# A nanobody against a helical face of an IDEAL domain

A phenylalanine lies among leucines and isoleucines on one face of the IDEAL domain protein from Jeotgalicoccus, forming a hydrophobic patch bordered by charged and polar side chains. The binder examined here is a nanobody that covers this patch. Nothing is measured in the laboratory: every structure and every effect is a computational prediction.

Target sequence: MEKRTINILSQKRAFLDAINDLSSDMVLQDSIKAYYRELYNEKIETALIVKDKETFIKYTDLLNEL

Starting nanobody: QVQLVESGGGLVQAGGSLRLSCAASGFIDSIYYMAWYRQAPGKEREWVAAIAPVFDLIKYADSVKGRFTISRDNAKNTVYLQMNSLKPEDTAVYYCYVFSGRRYWGQGTQVTVSA

In silico complex, binder last:
Amino acid sequence: MEKRTINILSQKRAFLDAINDLSSDMVLQDSIKAYYRELYNEKIETALIVKDKETFIKYTDLLNEL
Amino acid sequence: QVQLVESGGGLVQAGGSLRLSCAASGFIDSIYYMAWYRQAPGKEREWVAAIAPVFDLIKYADSVKGRFTISRDNAKNTVYLQMNSLKPEDTAVYYCYVFSGRRYWGQGTQVTVSA
Repeated sequence: MEKRTINILSQKRAFLDAINDLSSDMVLQDSIKAYYRELYNEKIETALIVKDKETFIKYTDLLNEL
Repeated sequence: QVQLVESGGGLVQAGGSLRLSCAASGFIDSIYYMAWYRQAPGKEREWVAAIAPVFDLIKYADSVKGRFTISRDNAKNTVYLQMNSLKPEDTAVYYCYVFSGRRYWGQGTQVTVSA
């Protein structure tokens, strides 16, 4: 479970790095960050509804790192 | 038909302070989360600070830690953002957000910090 989760996250990082390397376009980088911001906000809201404090902390920390 | 109304924005010199307020026009039951977001021209909206009463937590974006303070008035469903030591990069439209299982957004208030 953790290895698969780490692998998924590393694949997303590799995708982002590849796009950044192939393009110096700041607009493309901002669009990718906007996608992850919306995804993390959705995770935060779900965590609030189900009262999952750990998930709330995880995704607010991830928002902070964008 | 509850609406959030922001106030307290304006023009201020770098190093100055502003206090933003956000008040609901009516009753919101069971507030889980109150937050401030901001959006600078040509940039995506970003999270700034939040209170999650459901977890007894207050959190800040790293870019504002130590300068901004979020607070609330439970009796009035009002949230505040005290902004000190303001920098030109804090220039943005600031949006109030409340989540109770429903999403409530304010219309935004402009903050402009001149060098």

Residues are numbered sequentially along each chain, not by an antibody convention. Each round mutates the best design so far, the incumbent, and is judged against it.

## CDR1 and CDR2 along the hydrophobic patch

The first round, Tyr32Leu, replaces a CDR1 ring that rests on target Leu48 and Ile49. The mutation renders the binder more potent in the prediction and is carried forward. Leucine keeps both partners, so the contacts do not explain the gain, though an aliphatic side chain may fit them more closely.

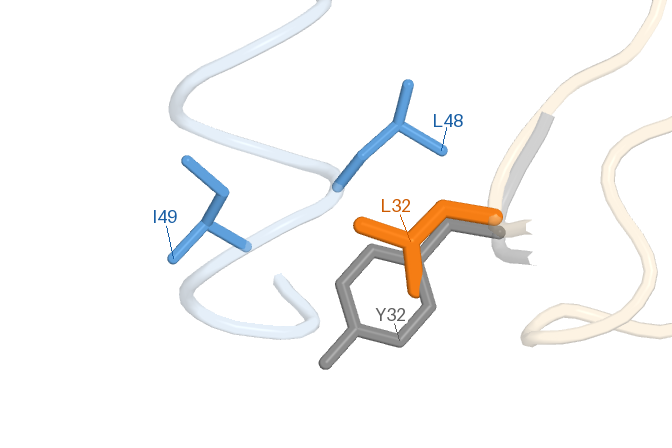
Tyr32Leu beside target Leu48 and Ile49, with the old side chain gray, the new one orange and target residues blue. Only one of the repeated predictions is pictured each time, with dashes for its possible hydrogen bonds; the text counts only contacts that most of the models share.

In CDR2, Phe55 lies against target Leu48, Lys51, Asp52, Lys53 and Phe56. If Phe55Ile is made, the binder is expected to bind far worse. No reliable pose emerges, perhaps because a branched side chain cannot cover the surface that the flat ring does.

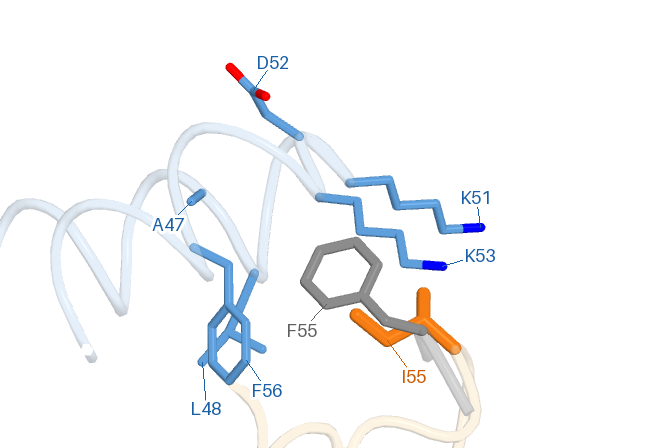
Phe55Ile laid onto the earlier pose, near target Leu48, Lys51 and Phe56.

Leu32Asp alters the leucine that meets target Leu48 and Ile49, and predicted affinity falls. Aspartate only grazes target Leu48. A short, charged group is presumably a poor partner for hydrocarbon, so leucine stays.

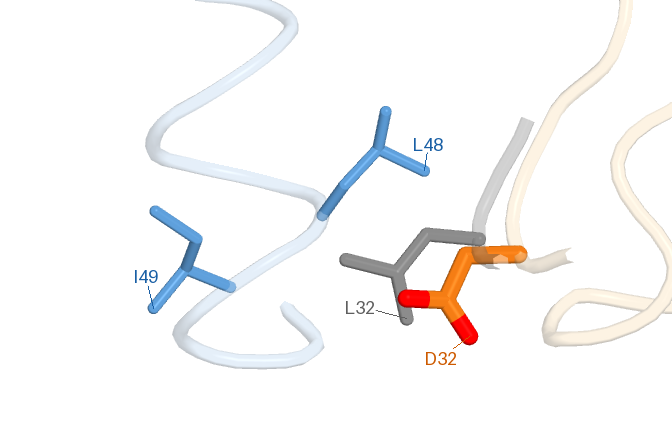
Leu32Asp beside target Leu48 and Ile49.

## Around target Phe56

Lys59Arg concerns a CDR2 lysine that hydrogen-bonds to target Thr60 and forms a salt bridge with target Asp61. It renders the modelled binder more potent and joins the incumbent. Arginine retains both interactions, lies against target Phe56 and hydrogen-bonds to the backbone of target Ile57. Its broad guanidinium group probably serves several partners at once.

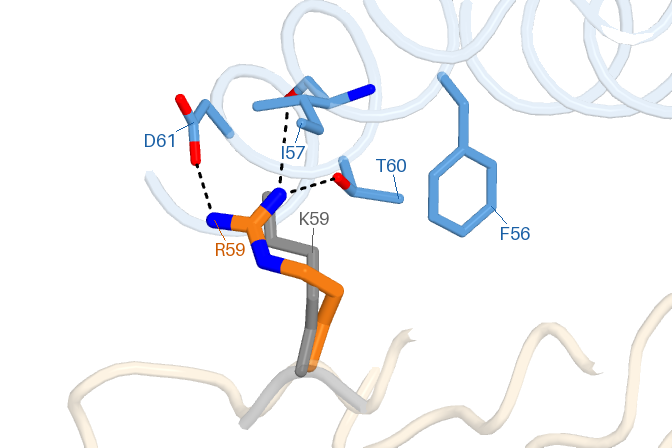
Lys59Arg with target Phe56, Ile57, Thr60 and Asp61.

Tyr33, in CDR1, nestles against target Ile44, Leu48 and Phe56. If Tyr33Val is made, predicted binding is far worse, and the tyrosine is kept. Valine reaches only target Leu48, and binder Tyr37 loses its hydrogen bond to target Asn41. The smaller residue seems to leave the patch underfilled.

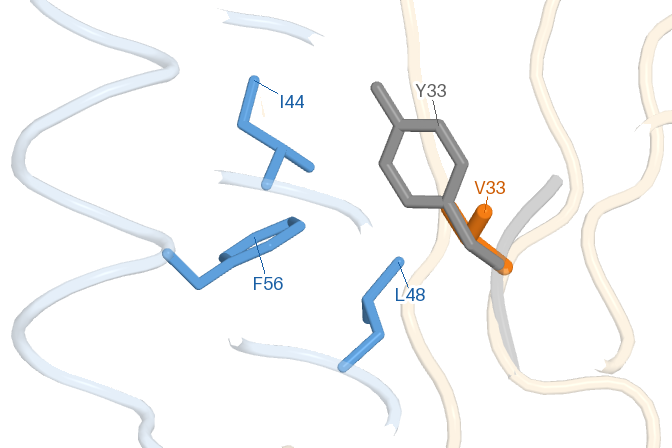
Tyr33Val with target Ile44, Leu48 and Phe56.

Through Tyr33Phe, the same tyrosine loses only its hydroxyl, and computed affinity falls, though less steeply. The ring still meets target Leu48 and Phe56 but not Ile44, while binder Arg59 loses its backbone hydrogen bond. The hydroxyl may add useful reach, and tyrosine remains.

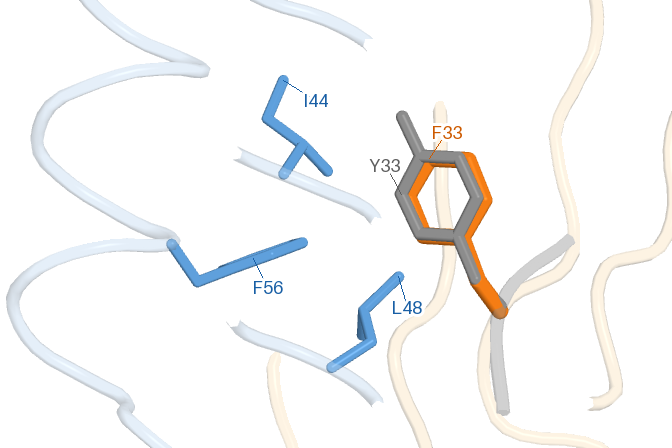
Tyr33Phe with target Ile44, Leu48 and Phe56.

Leu57Trp enlarges a CDR2 residue that contacts target Lys53, Phe56 and Ile57. This renders the binder more potent in the model, and the variant becomes the incumbent. Tryptophan trades target Ile57 for Leu48 and Asp52, plausibly because the indole spans the patch and the adjoining loop. The binder's framework gains contact with target Lys33, Ala34 and Arg37, while binder Leu32 slips off its partners.

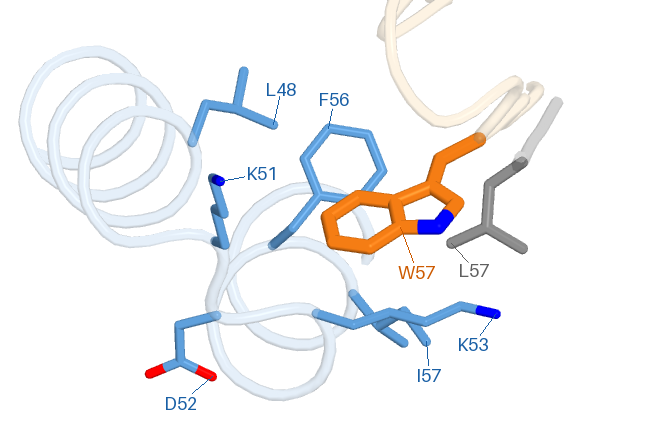
Leu57Trp with target Leu48, Asp52, Lys53, Phe56 and Ile57.

Arg59Glu reverses the charge of a residue that rests on target Phe56, Ile57 and Thr60 and pairs with target Asp61. If it is made, the binder is predicted to bind far worse, so arginine is retained. Glutamate finds no stable partner and the pose shifts, consistent with repulsion from target Asp61 and the loss of arginine's packing.

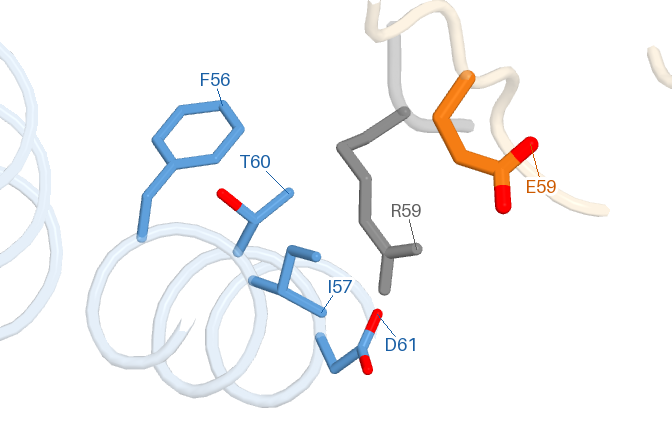
Arg59Glu with target Phe56, Ile57, Thr60 and Asp61.

With Tyr33Pro, the binder gives up the ring set against target Ile44, Leu48 and Phe56. Its computed affinity falls sharply, and the mutation is discarded. The complex cannot be placed with confidence. Proline lacks the ring's reach and may also distort the backbone.

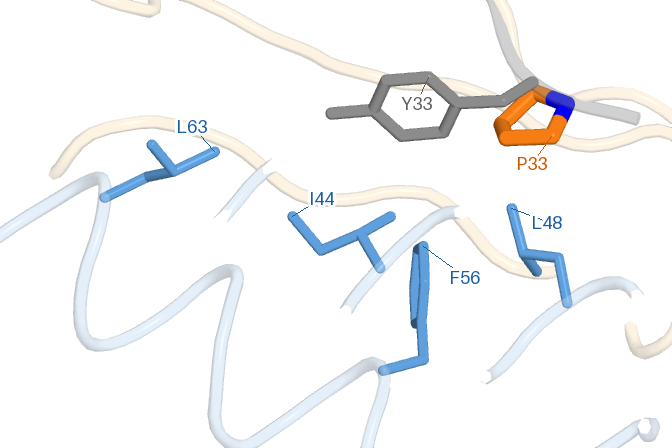
Tyr33Pro laid onto the earlier pose, near target Ile44, Leu48 and Phe56.

Arg59Lys restores the original residue opposite target Thr60 and Asp61. It renders the binder far less potent in the prediction and is not adopted. Lysine keeps only the salt bridge to target Asp61, and the pose moves. Positive charge alone appears insufficient without arginine's packing and hydrogen bonding.

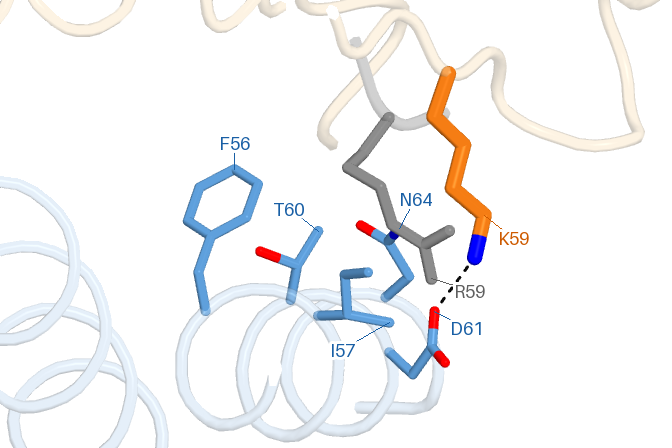
Arg59Lys with target Phe56, Ile57, Thr60 and Asp61.

Binder Trp57 covers target Leu48, Asp52, Lys53 and Phe56. If Trp57Tyr is made, the binder is expected to bind far worse, and tryptophan stays. Tyrosine touches target Phe56 and Ile57, somewhat as leucine did, which suggests that the indole's breadth matters more than aromaticity alone.

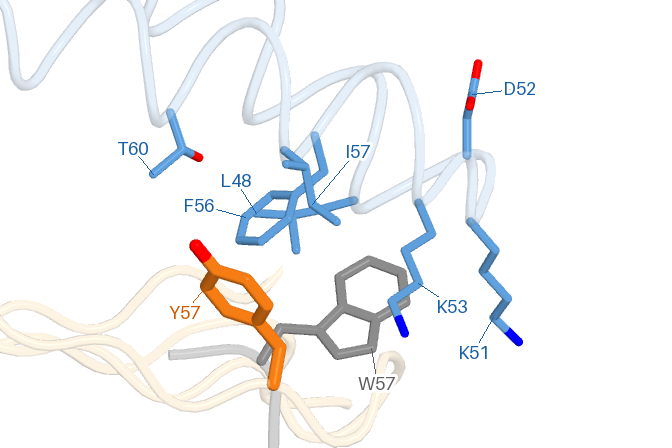
Trp57Tyr with target Leu48, Asp52, Lys53, Phe56 and Ile57.

Ala52Tyr puts a ring in place of the CDR2 methyl group tucked against target Leu48 and Phe56. Predicted affinity falls steeply, leaving the incumbent unchanged. No dependable pose is found, most likely because there is little room between the chains here.

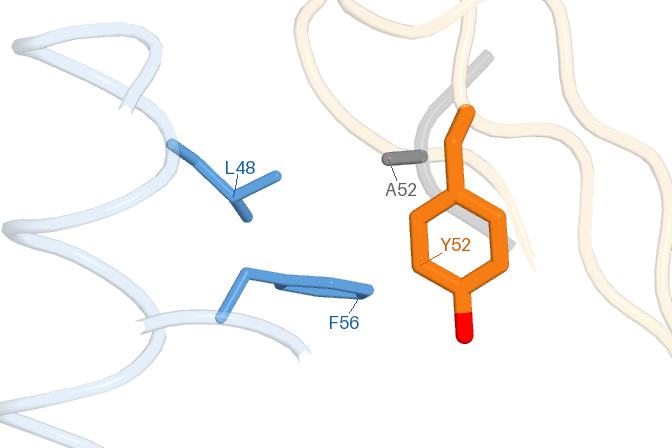
Ala52Tyr beside target Leu48 and Phe56.

Tyr33Gln offers target Ile44, Leu48 and Phe56 a flexible amide in place of the binder's ring. The mutation renders the modelled binder far less potent and is dropped. Glutamine touches only target Leu48, and binder Tyr37 loses hold of target Arg37 and Asn41. A polar tip apparently cannot replace the aromatic surface.

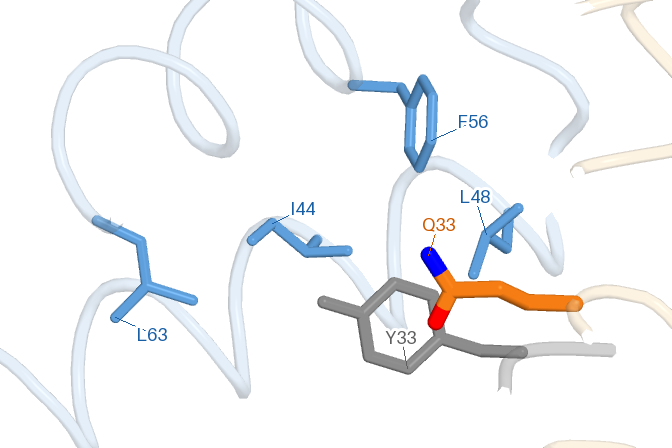
Tyr33Gln with target Ile44, Leu48 and Phe56.

## CDR3 and the rim of the patch

In CDR3, Phe99 leans on target Glu45 and Ile49. If Phe99Ile is made, the binder is predicted to bind better, and this variant takes over as incumbent. Isoleucine touches only target Glu45, so the gain may be indirect, with a smaller residue letting its neighbors settle. Binder Tyr97 moves its hydrogen bond from target Glu45 to Asn41, and binder Trp57 reaches target Lys51, although binder Arg103 loses a salt bridge to target Glu38.

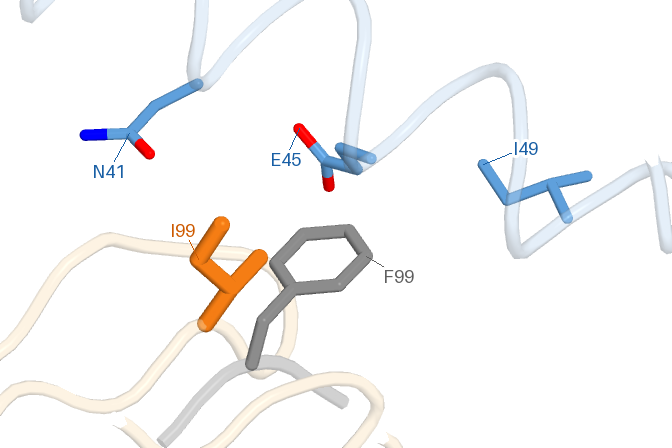
Phe99Ile with target Asn41, Glu45 and Ile49.

Through Phe55Trp, the binder acquires a larger ring where phenylalanine now meets target Leu48 and Lys51. Computed affinity falls heavily, so phenylalanine is kept. Tryptophan adds target Asp52, Lys53 and Phe56, but the pose shifts, separating binder Tyr33 from target Ile44 and binder Tyr37 from target Asn41. The local gain seems to cost the fit elsewhere.

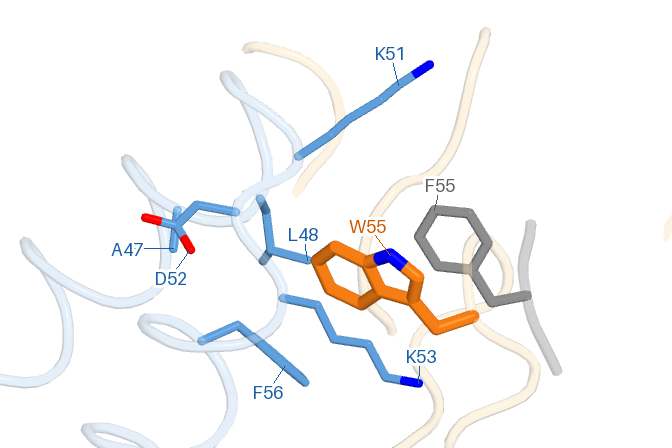
Phe55Trp near target Leu48, Lys51 and Phe56, with the old binder laid onto the new pose.

Leu32Phe changes a residue now lying against target Glu45 and Leu48. It renders the binder less potent in the model and is set aside. The ring merely brushes target Leu48 and Ile49. Together with the earlier tyrosine, this suggests that aromatic rings fit here less well than leucine.

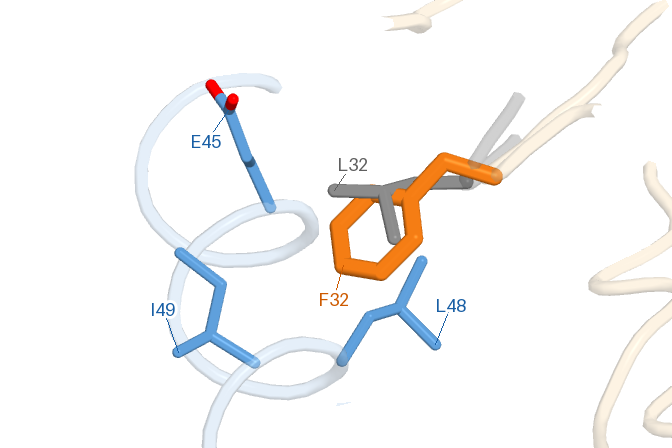
Leu32Phe with target Glu45, Leu48 and Ile49.

Gly101, in CDR3, scarcely contacts target Glu45. If Gly101Met is made, predicted binding is far worse, and glycine remains. Methionine makes equally little contact, while binder Tyr97 loses its hydrogen bond to target Asn41. The contacts explain little, but the loop may need a backbone conformation that glycine allows.

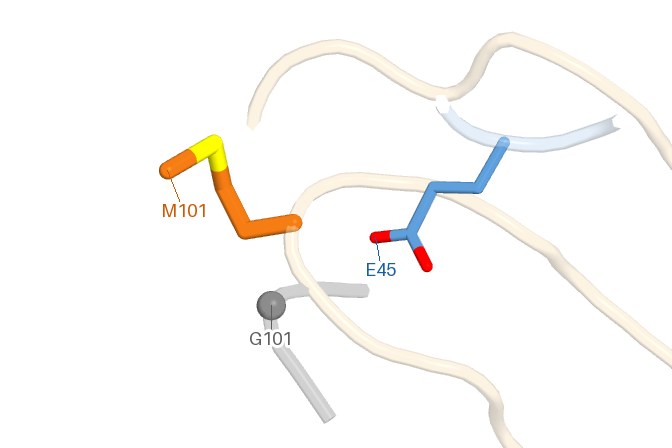
Gly101Met beside target Glu45.

## The helix faces opposite Tyr33 and Arg59

Tyr33Arg places a charge where the binder's ring meets target Ile44, Leu48 and Phe56. Modelled affinity falls a long way, and the incumbent stands. No trustworthy pose results, probably because burying a charge among these hydrophobic residues is costly.

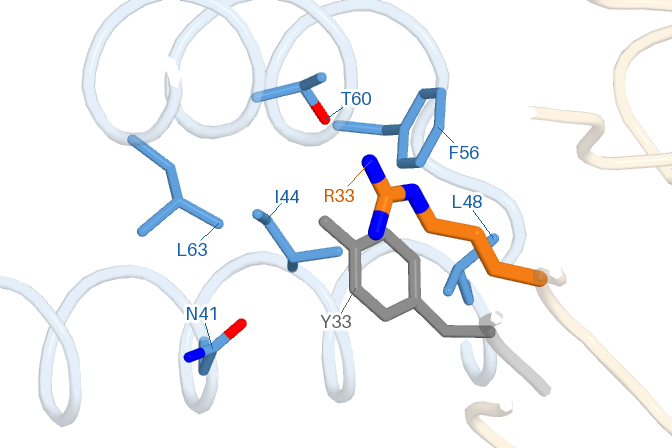
Tyr33Arg with target Ile44, Leu48 and Phe56.

Arg59Lys is tried again, now alongside binder Ile99, with the arginine still contacting target Phe56, Ile57, Thr60 and Asp61. It renders the binder far less potent in the prediction and is rejected. Again only the salt bridge survives and the pose shifts, supporting the inference that arginine supplies more than charge.

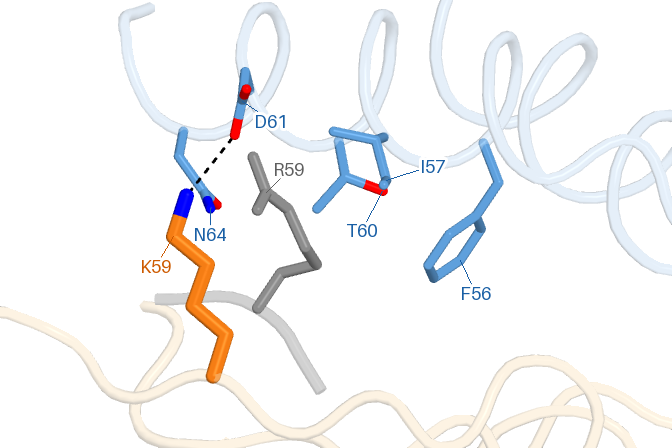
Arg59Lys in the Ile99 design, with target Phe56, Ile57, Thr60 and Asp61.

## The assembled interface

The best design carries Tyr32Leu + Leu57Trp + Lys59Arg + Phe99Ile. It is predicted to bind far better than the starting nanobody, and its interface is modelled with confidence.

Final nanobody: QVQLVESGGGLVQAGGSLRLSCAASGFIDSILYMAWYRQAPGKEREWVAAIAPVFDWIRYADSVKGRFTISRDNAKNTVYLQMNSLKPEDTAVYYCYVISGRRYWGQGTQVTVSA

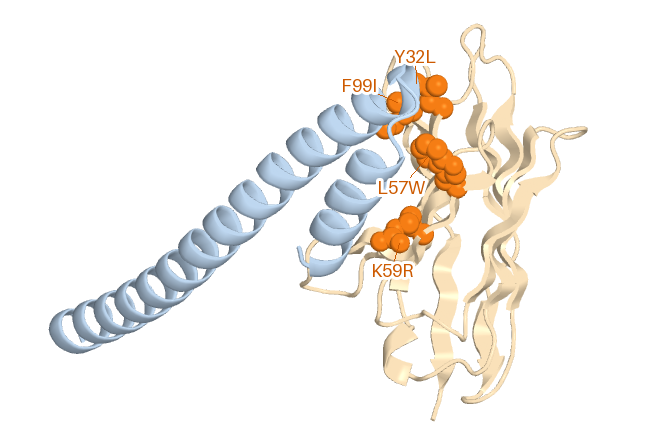
The final complex, with the target pale blue, the binder pale orange and side chains that differ from the start shown as orange spheres.

The predictions favor a binder that covers target Leu48 and Phe56 with closely fitted side chains: tyrosine at 33, alanine at 52, phenylalanine at 55 and tryptophan at 57. Beside them, arginine at binder position 59 joins hydrophobic packing to polar bonds with target Thr60 and Asp61. Near target Glu45, they favor leucine at binder position 32, isoleucine at 99 and glycine at 101. Binder Tyr37 and Tyr97 hydrogen-bond to target Asn41, Arg103 pairs with target Glu45, and Trp47 rests on target Leu63, though none of these binder residues is tested by mutation.

The same predictions argue against charge at binder positions 32 and 33, rings at 32, 52 and 99, and methionine at 101. They also disfavor every tested replacement for the binder's Tyr33, Phe55, Trp57 and Arg59, including close relatives. On this surface, the models favor matching shape as well as chemistry, since a side chain that touches more of the target can still unsettle the rest of the interface.